Scientist: The target is an endonuclease from Methanospirillum: MSDTPDYSTCRTSPHAARRLLQELGYTALRIVTPTLPIDIIAWKNRQDILLIKVKSMRRPLKKDRLVSEMNPLFQMAASGTCPGTIQLWIRRAAIWDRYHVMAGGFAAIKEGVHGI

The starting binder is a nanobody, numbered sequentially rather than by an antibody scheme: EVQLVESGGGLVQPGGSLTLSCAASGFKEGPNFMAWYRQAPGKKRELVAFIFIGGGTWYMDSVKGRFTISRDNAKNSVYLQMNSLRAEDTAVYYCAAVPPFSTDYSWGQGTLVTVSS

A model of the two together, with the target as the first chain:
Amino acid sequence: MSDTPDYSTCRTSPHAARRLLQELGYTALRIVTPTLPIDIIAWKNRQDILLIKVKSMRRPLKKDRLVSEMNPLFQMAASGTCPGTIQLWIRRAAIWDRYHVMAGGFAAIKEGVHGI
Amino acid sequence: EVQLVESGGGLVQPGGSLTLSCAASGFKEGPNFMAWYRQAPGKKRELVAFIFIGGGTWYMDSVKGRFTISRDNAKNSVYLQMNSLRAEDTAVYYCAAVPPFSTDYSWGQGTLVTVSS
């Protein structure tokens, strides 16, 4: 009998993301405010700080929609004062697609939320 | 017990300045994350600025260039220098910090800033 993480008990994707971060040893603070384009600030130490936007999708986003969703994150990255790395986490059912977001673009993160 | 005490609020004319202070006590080690929120009457509380222990900062768009957040780690204090104040900045300002081993903020009681002619 194998044990797998049961993400079906998490009511929202930000809650699920926060639980995964906590299992990886992060302090994960959920932020709900109209003034910040991210949902979670997470850290282990001064050097390992993540600023994470979480989205839930039923269908894969087309590339132009994905880029459009990243616009506030690109602007935040371009500010030059960001205290950590910016990521976009997209949940589709039991699957997470994660991206590093930088001022000039984005890159998929291959080592996953489950990959310790 | 962790306590956060704000001070420095008051009545100021448009274009004026105020410095808000927040002293945190009861932390064995200083919090990694400190923030200022504000809440205007009838509106939801909103994040104004934050500062991380390493010095990284963030500001909401409407206060960039006018407000400066800073911290004194030896005193476990955070400050908000507010310049070029506008009527829309009128709110109760709250200090917030994340205690060690906590998954949520500790909050201060708030300090009122009123910007009016």

Colleague: Every structure and every change in binding we discuss is a prediction, not a measurement.

Scientist: The first trial is Y105W, in the binder's CDR3, where the tyrosine rests against target L29. Is this variant predicted to bind more strongly?

Colleague: No, it is predicted to bind far more weakly. No reliable bound arrangement emerges, so I can only infer that the larger ring fits poorly beside L29. The starting design remains the current lead.

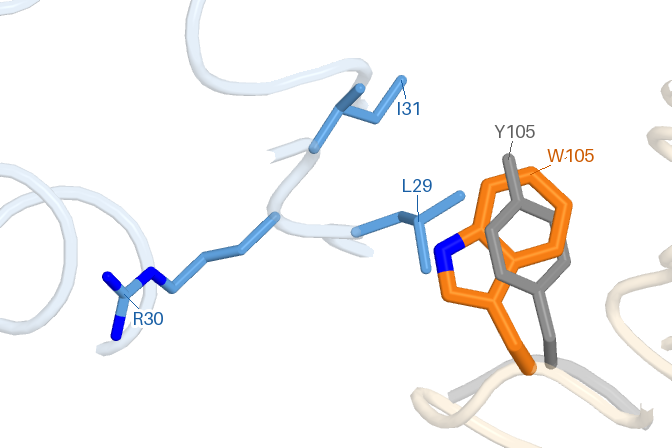
Binder edit Y105W near target L29, R30 and I31, with the old side chain gray, the new one orange and target residues blue. Each close-up shows one of several predicted models, with close polar atoms joined by dashes; a bond that most other predictions lack is treated as absent in the text.

Scientist: Next come T57Y and W58Y in CDR2. Binder T57 only grazes target T81 and P83, while W58 lies against target T35 and L36. Is the pair favourable or unfavourable for binding?

Colleague: Neither; the prediction looks neutral, and the edits are not kept. Y57 still just brushes the same residues, while Y58 keeps L36 and trades T35 for target M76 and P83. A different aromatic ring can probably cover this mostly nonpolar patch about as well.

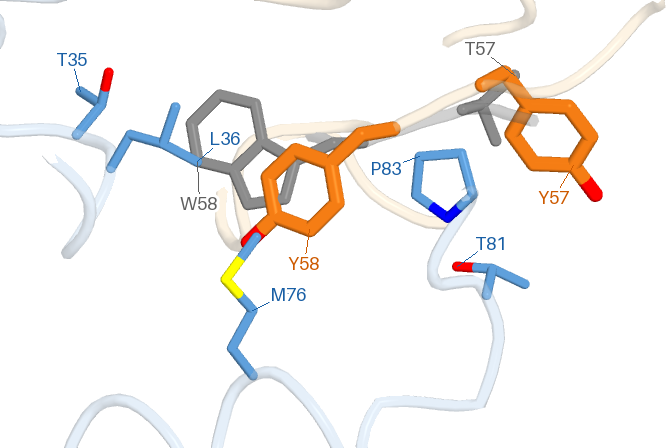
Binder edits W58Y and T57Y with target T35, L36, M76, T81 and P83.

Scientist: Binder F33, in CDR1, contacts target L29, I41 and W43, and binder Y105 also meets L29. Could F33S with Y105L give a tighter hold?

Colleague: No, the predicted hold is much looser, and the binder cannot be placed with confidence. Serine would leave much of that hydrophobic cluster uncovered, but both aromatic rings go at once, so neither edit can take the blame alone.

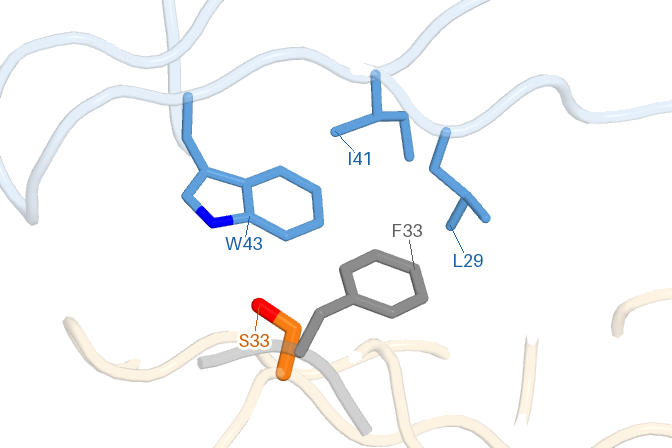
Binder edit F33S, overlaid on the current lead's pose, with target L29, I41 and W43.

Scientist: Binder W58 sits on target T35 and L36, and T103 in CDR3 skims target R18, Q22, A28 and L29. True or false: W58T with T103E would favor binding.

Colleague: False; it is predicted to disfavor binding heavily, leaving no dependable complex. Glutamate might in principle pair with R18, but nothing here shows that. Losing the ring at 58 is a plausible cause, though this trial doesn't separate the edits.

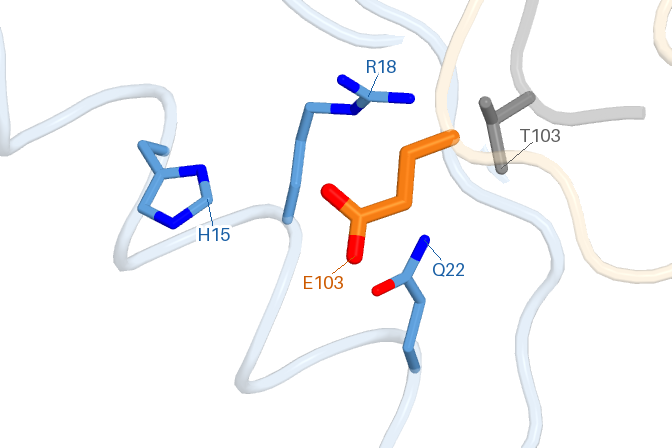
Binder edit T103E with target H15, R18 and Q22.

Scientist: N32, in the binder's CDR1, leans on target W43. Is binding enhanced by N32L?

Colleague: No, predicted binding is greatly diminished, with no clear docking position. Leucine beside tryptophan sounds reasonable, but the asparagine's polar amide may support the loop's shape or suit a partly exposed spot.

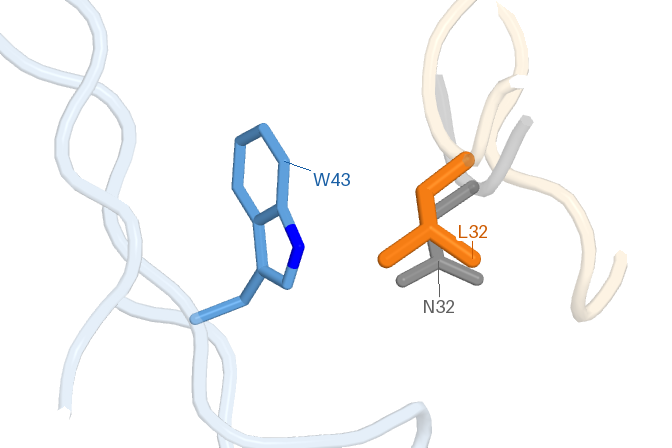
Binder edit N32L beside target W43.

Scientist: Binder F50, in CDR2, presses against target I41 and P83. Rate F50Y: helps, hurts, or neutral?

Colleague: It hurts badly in the prediction, and the binder's placement becomes uncertain. Tyrosine adds only a hydroxyl, which suggests a snug, nonpolar site with no room or no hydrogen-bond partner for it.

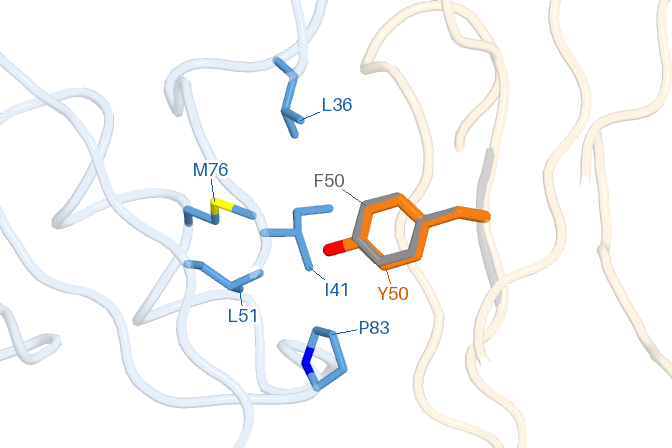
Binder edit F50Y, overlaid on the current lead's pose, with target L36, I41, L51, M76 and P83.

Scientist: Now N32L and F50Y come together, changing the binder's contact with target W43 and those with I41 and P83. Is this variant predicted to bind more strongly?

Colleague: No, it is expected to bind far more weakly than the current lead, again without a trustworthy structure. Each edit is damaging alone, and there is no sign that either compensates for the other.

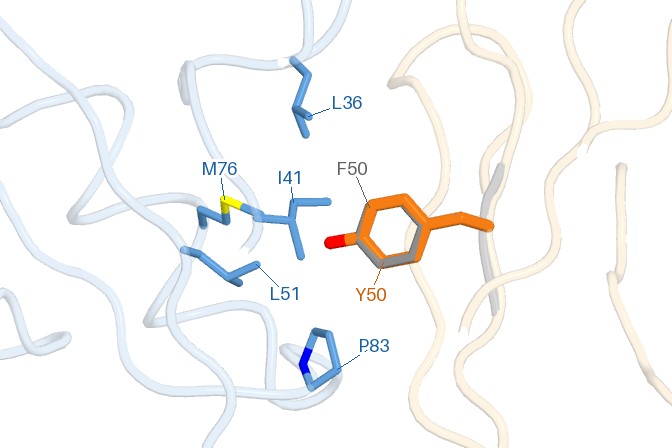
Binder edit F50Y from the paired variant, overlaid on the current lead's pose, with target L36, I41, L51, M76 and P83.

Scientist: Binder F52, also in CDR2, nestles against target I41, W43 and I49. Is F52Y favourable or unfavourable?

Colleague: Strongly unfavourable, as computed, and there is no settled pose to inspect. As at position 50, the likely cost is taking a hydroxyl out of water and pushing it among hydrophobic side chains.

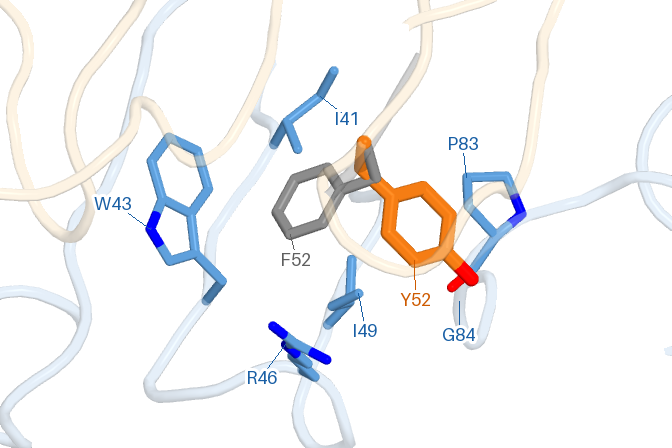
Binder edit F52Y, overlaid on the current lead's pose, with target I41, W43, R46, I49 and P83.

Scientist: W58D replaces the binder tryptophan that covers target T35 and L36. Could it tighten the hold?

Colleague: No, the modelled hold is far looser, with no convincing bound position. Aspartate is short and charged, so it probably cannot cover L36 as tryptophan or tyrosine does.

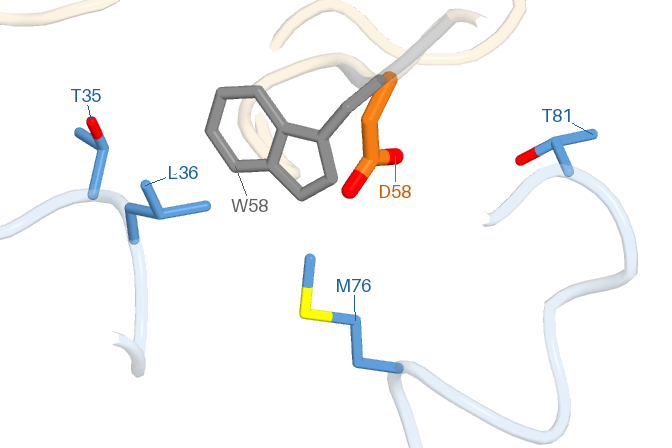
Binder edit W58D, overlaid on the current lead's pose, with target T35, L36, M76 and T81.

Scientist: Binder F52 meets target I41, W43 and I49, and its neighbour I53 touches target R46. True or false: F52W with I53T would favor binding.

Colleague: False; predicted binding falls sharply, and the complex is too uncertain to read. Tryptophan may be too bulky for the site, or threonine may offer R46 too little surface. Either or both could be responsible.

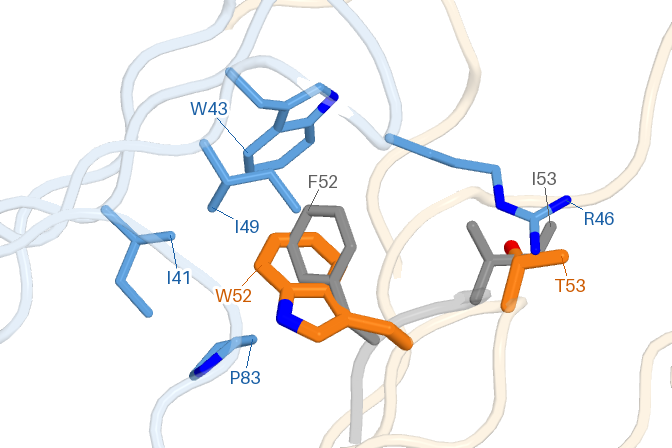
Binder edits F52W and I53T with target I41, W43, R46, I49 and P83.

Scientist: I53Y changes only that binder isoleucine next to target R46. Is binding enhanced?

Colleague: Yes, predicted binding is enhanced, and this becomes the current lead. Y53 still lies against R46, which now also touches binder N32 and forms a backbone hydrogen bond with binder G30. An aromatic face suits arginine's flat, charged group, which may explain the gain. In exchange, the binder's framework loses the E46 contact with target T35 and the L47 backbone hydrogen bonds to target T33 and T35.

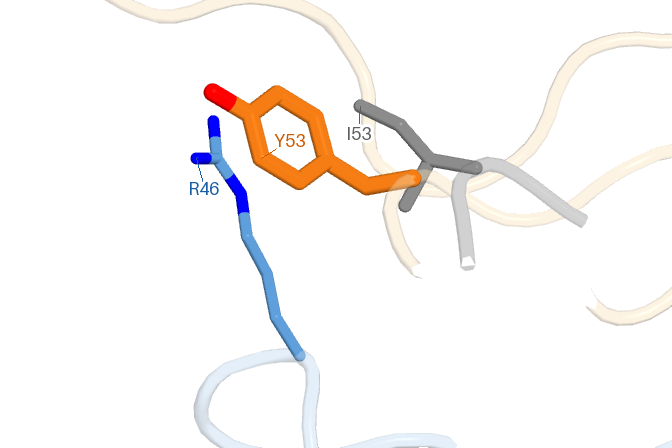
Binder edit I53Y beside target R46.

Scientist: With Y53 in place, G30 in the binder's CDR1 has that backbone hydrogen bond to target R46. Does G30D help, hurt, or stay neutral?

Colleague: It is neutral in the prediction, so it is not carried forward. D30 makes only glancing contact with R46, and the hydrogen bond is gone. Charge attraction might offset that loss, but an acid near an arginine does not guarantee a salt bridge.

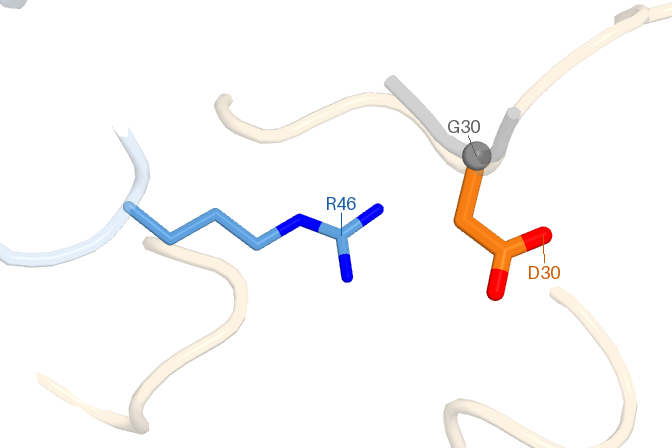
Binder edit G30D beside target R46.

Scientist: Next are G30S and T103S. In the current lead, binder G30 and T103 make backbone hydrogen bonds to target R46 and R18, respectively. Is this variant predicted to bind more strongly?

Colleague: Yes, stronger binding is predicted, and both edits join Y53 in the current lead. The serines keep those backbone bonds, and binder framework residue M60 gains contact with target T35. The contacts at the edited positions don't explain the improvement, and neither serine can be credited separately.

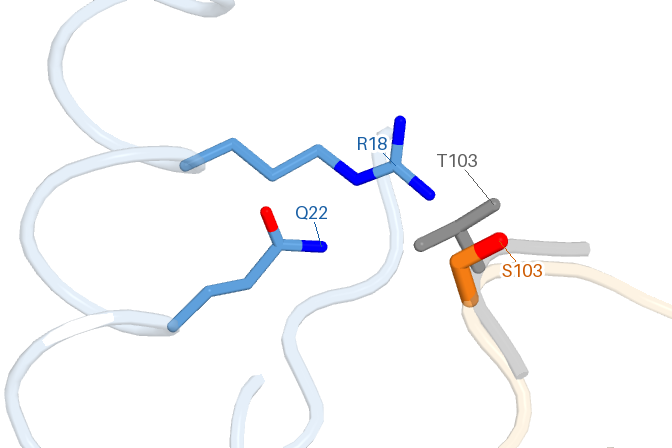
Binder edit T103S with target R18 and Q22.

Scientist: Binder S30 now holds the backbone bond to target R46, and F50 still rests on target I41 and P83. Is S30E with F50H favourable or unfavourable?

Colleague: Very unfavourable by prediction, with no well-defined complex. Histidine is more polar than phenylalanine, so a mismatch at 50 would agree with the F50Y result, though the glutamate could contribute too.

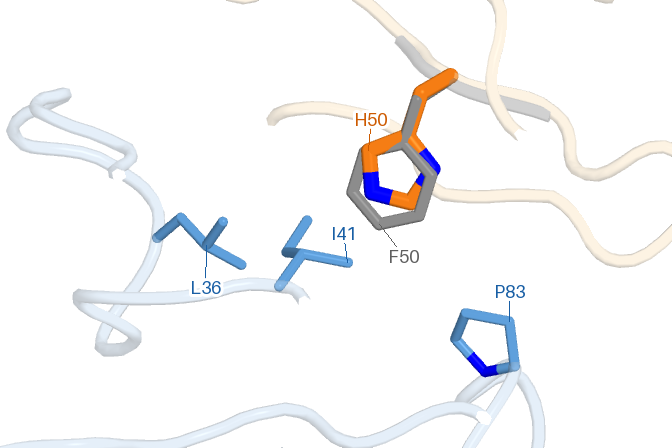
Binder edit F50H, overlaid on the current lead's pose, with target L36, I41 and P83.

Scientist: In the current lead, binder F52 contacts target I41, W43, I49 and P83. True or false: F52R would favor binding.

Colleague: False; it is expected to weaken binding severely, and the binder finds no reliable seat. Arginine can stack on tryptophan, but here it would probably bury a charge in a hydrophobic patch, with target R46 nearby to repel it.

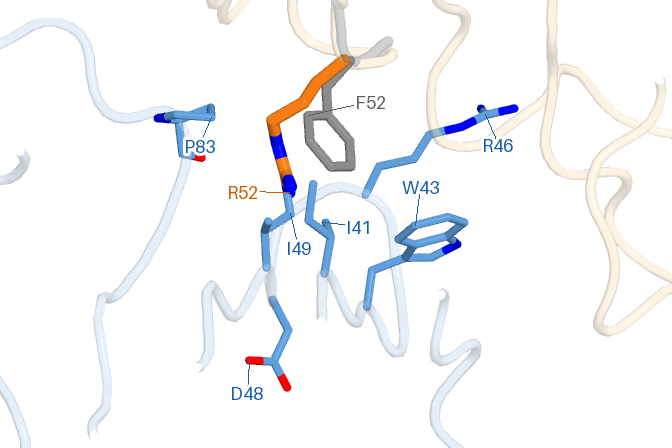
Binder edit F52R, overlaid on the current lead's pose, with target I41, W43, R46, D48, I49 and P83.

Scientist: G56, in the binder's CDR2, hardly reaches target P83. Is binding enhanced by G56N?

Colleague: Yes, computed binding is enhanced, and the edit is kept. N56 fits against target I49 and P83 and hydrogen-bonds to the backbone of P83, while binder F52 gives up its P83 contact. The asparagine seems to fill space that glycine leaves empty, with a partner for its polar amide.

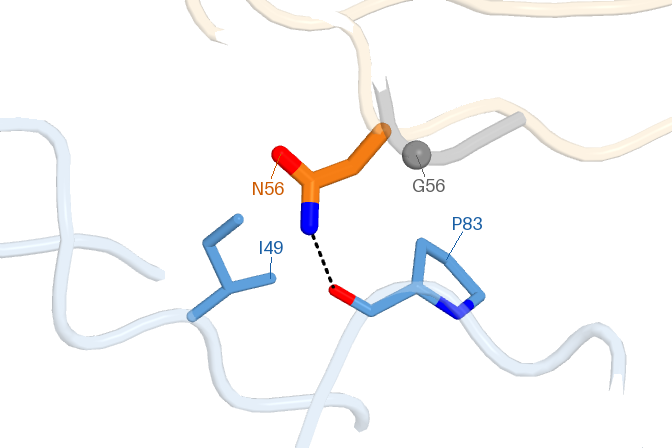
Binder edit G56N with target I49 and P83.

Scientist: Which design is best overall?

Colleague: The one carrying G30S, I53Y, G56N and T103S, which is predicted to bind far better than the start: EVQLVESGGGLVQPGGSLTLSCAASGFKESPNFMAWYRQAPGKKRELVAFIFYGGNTWYMDSVKGRFTISRDNAKNSVYLQMNSLRAEDTAVYYCAAVPPFSSDYSWGQGTLVTVSS

Its interface is modelled with confidence. Binder S103 also hydrogen-bonds to target Q22, and the E46 and L47 framework contacts lost with I53Y are present again.

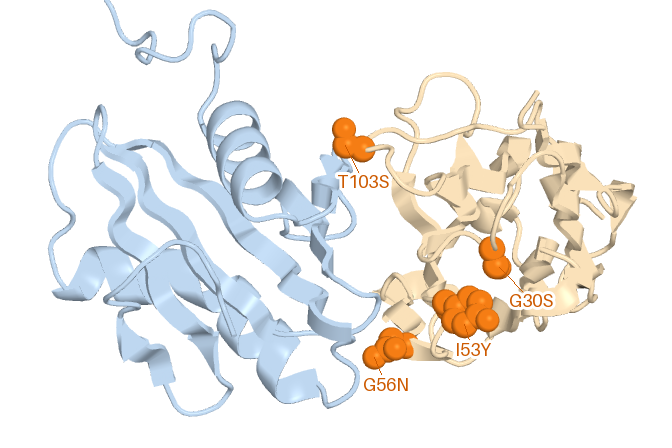
The whole final complex, with the target pale blue, the binder pale orange and the side chains that differ from the start as orange spheres.

Scientist: So what does this target want from a binder?

Colleague: The predictions favor a hydrophobic centre, with binder F33, F50 and F52 covering target L29, I41, W43, I49 and P83, and binder V98 and Y105 adding cover at L29. They prefer phenylalanine at 50 and 52, where even an added hydroxyl is costly; the evidence for F33 comes only from a paired edit. Position 58 appears to need an aromatic ring over target L36, next to the framework's contacts with target T33 and T35.

The predicted gains lie around that centre. They favor tyrosine at 53 against target R46, asparagine at 56 reaching the target's P83 backbone, and, taken as a pair, serines at 30 and 103 that keep backbone hydrogen bonds to target R46 and R18. They argue against polar or charged groups at 50 and 52, a small polar residue at 58, leucine at 32 and tryptophan at 105.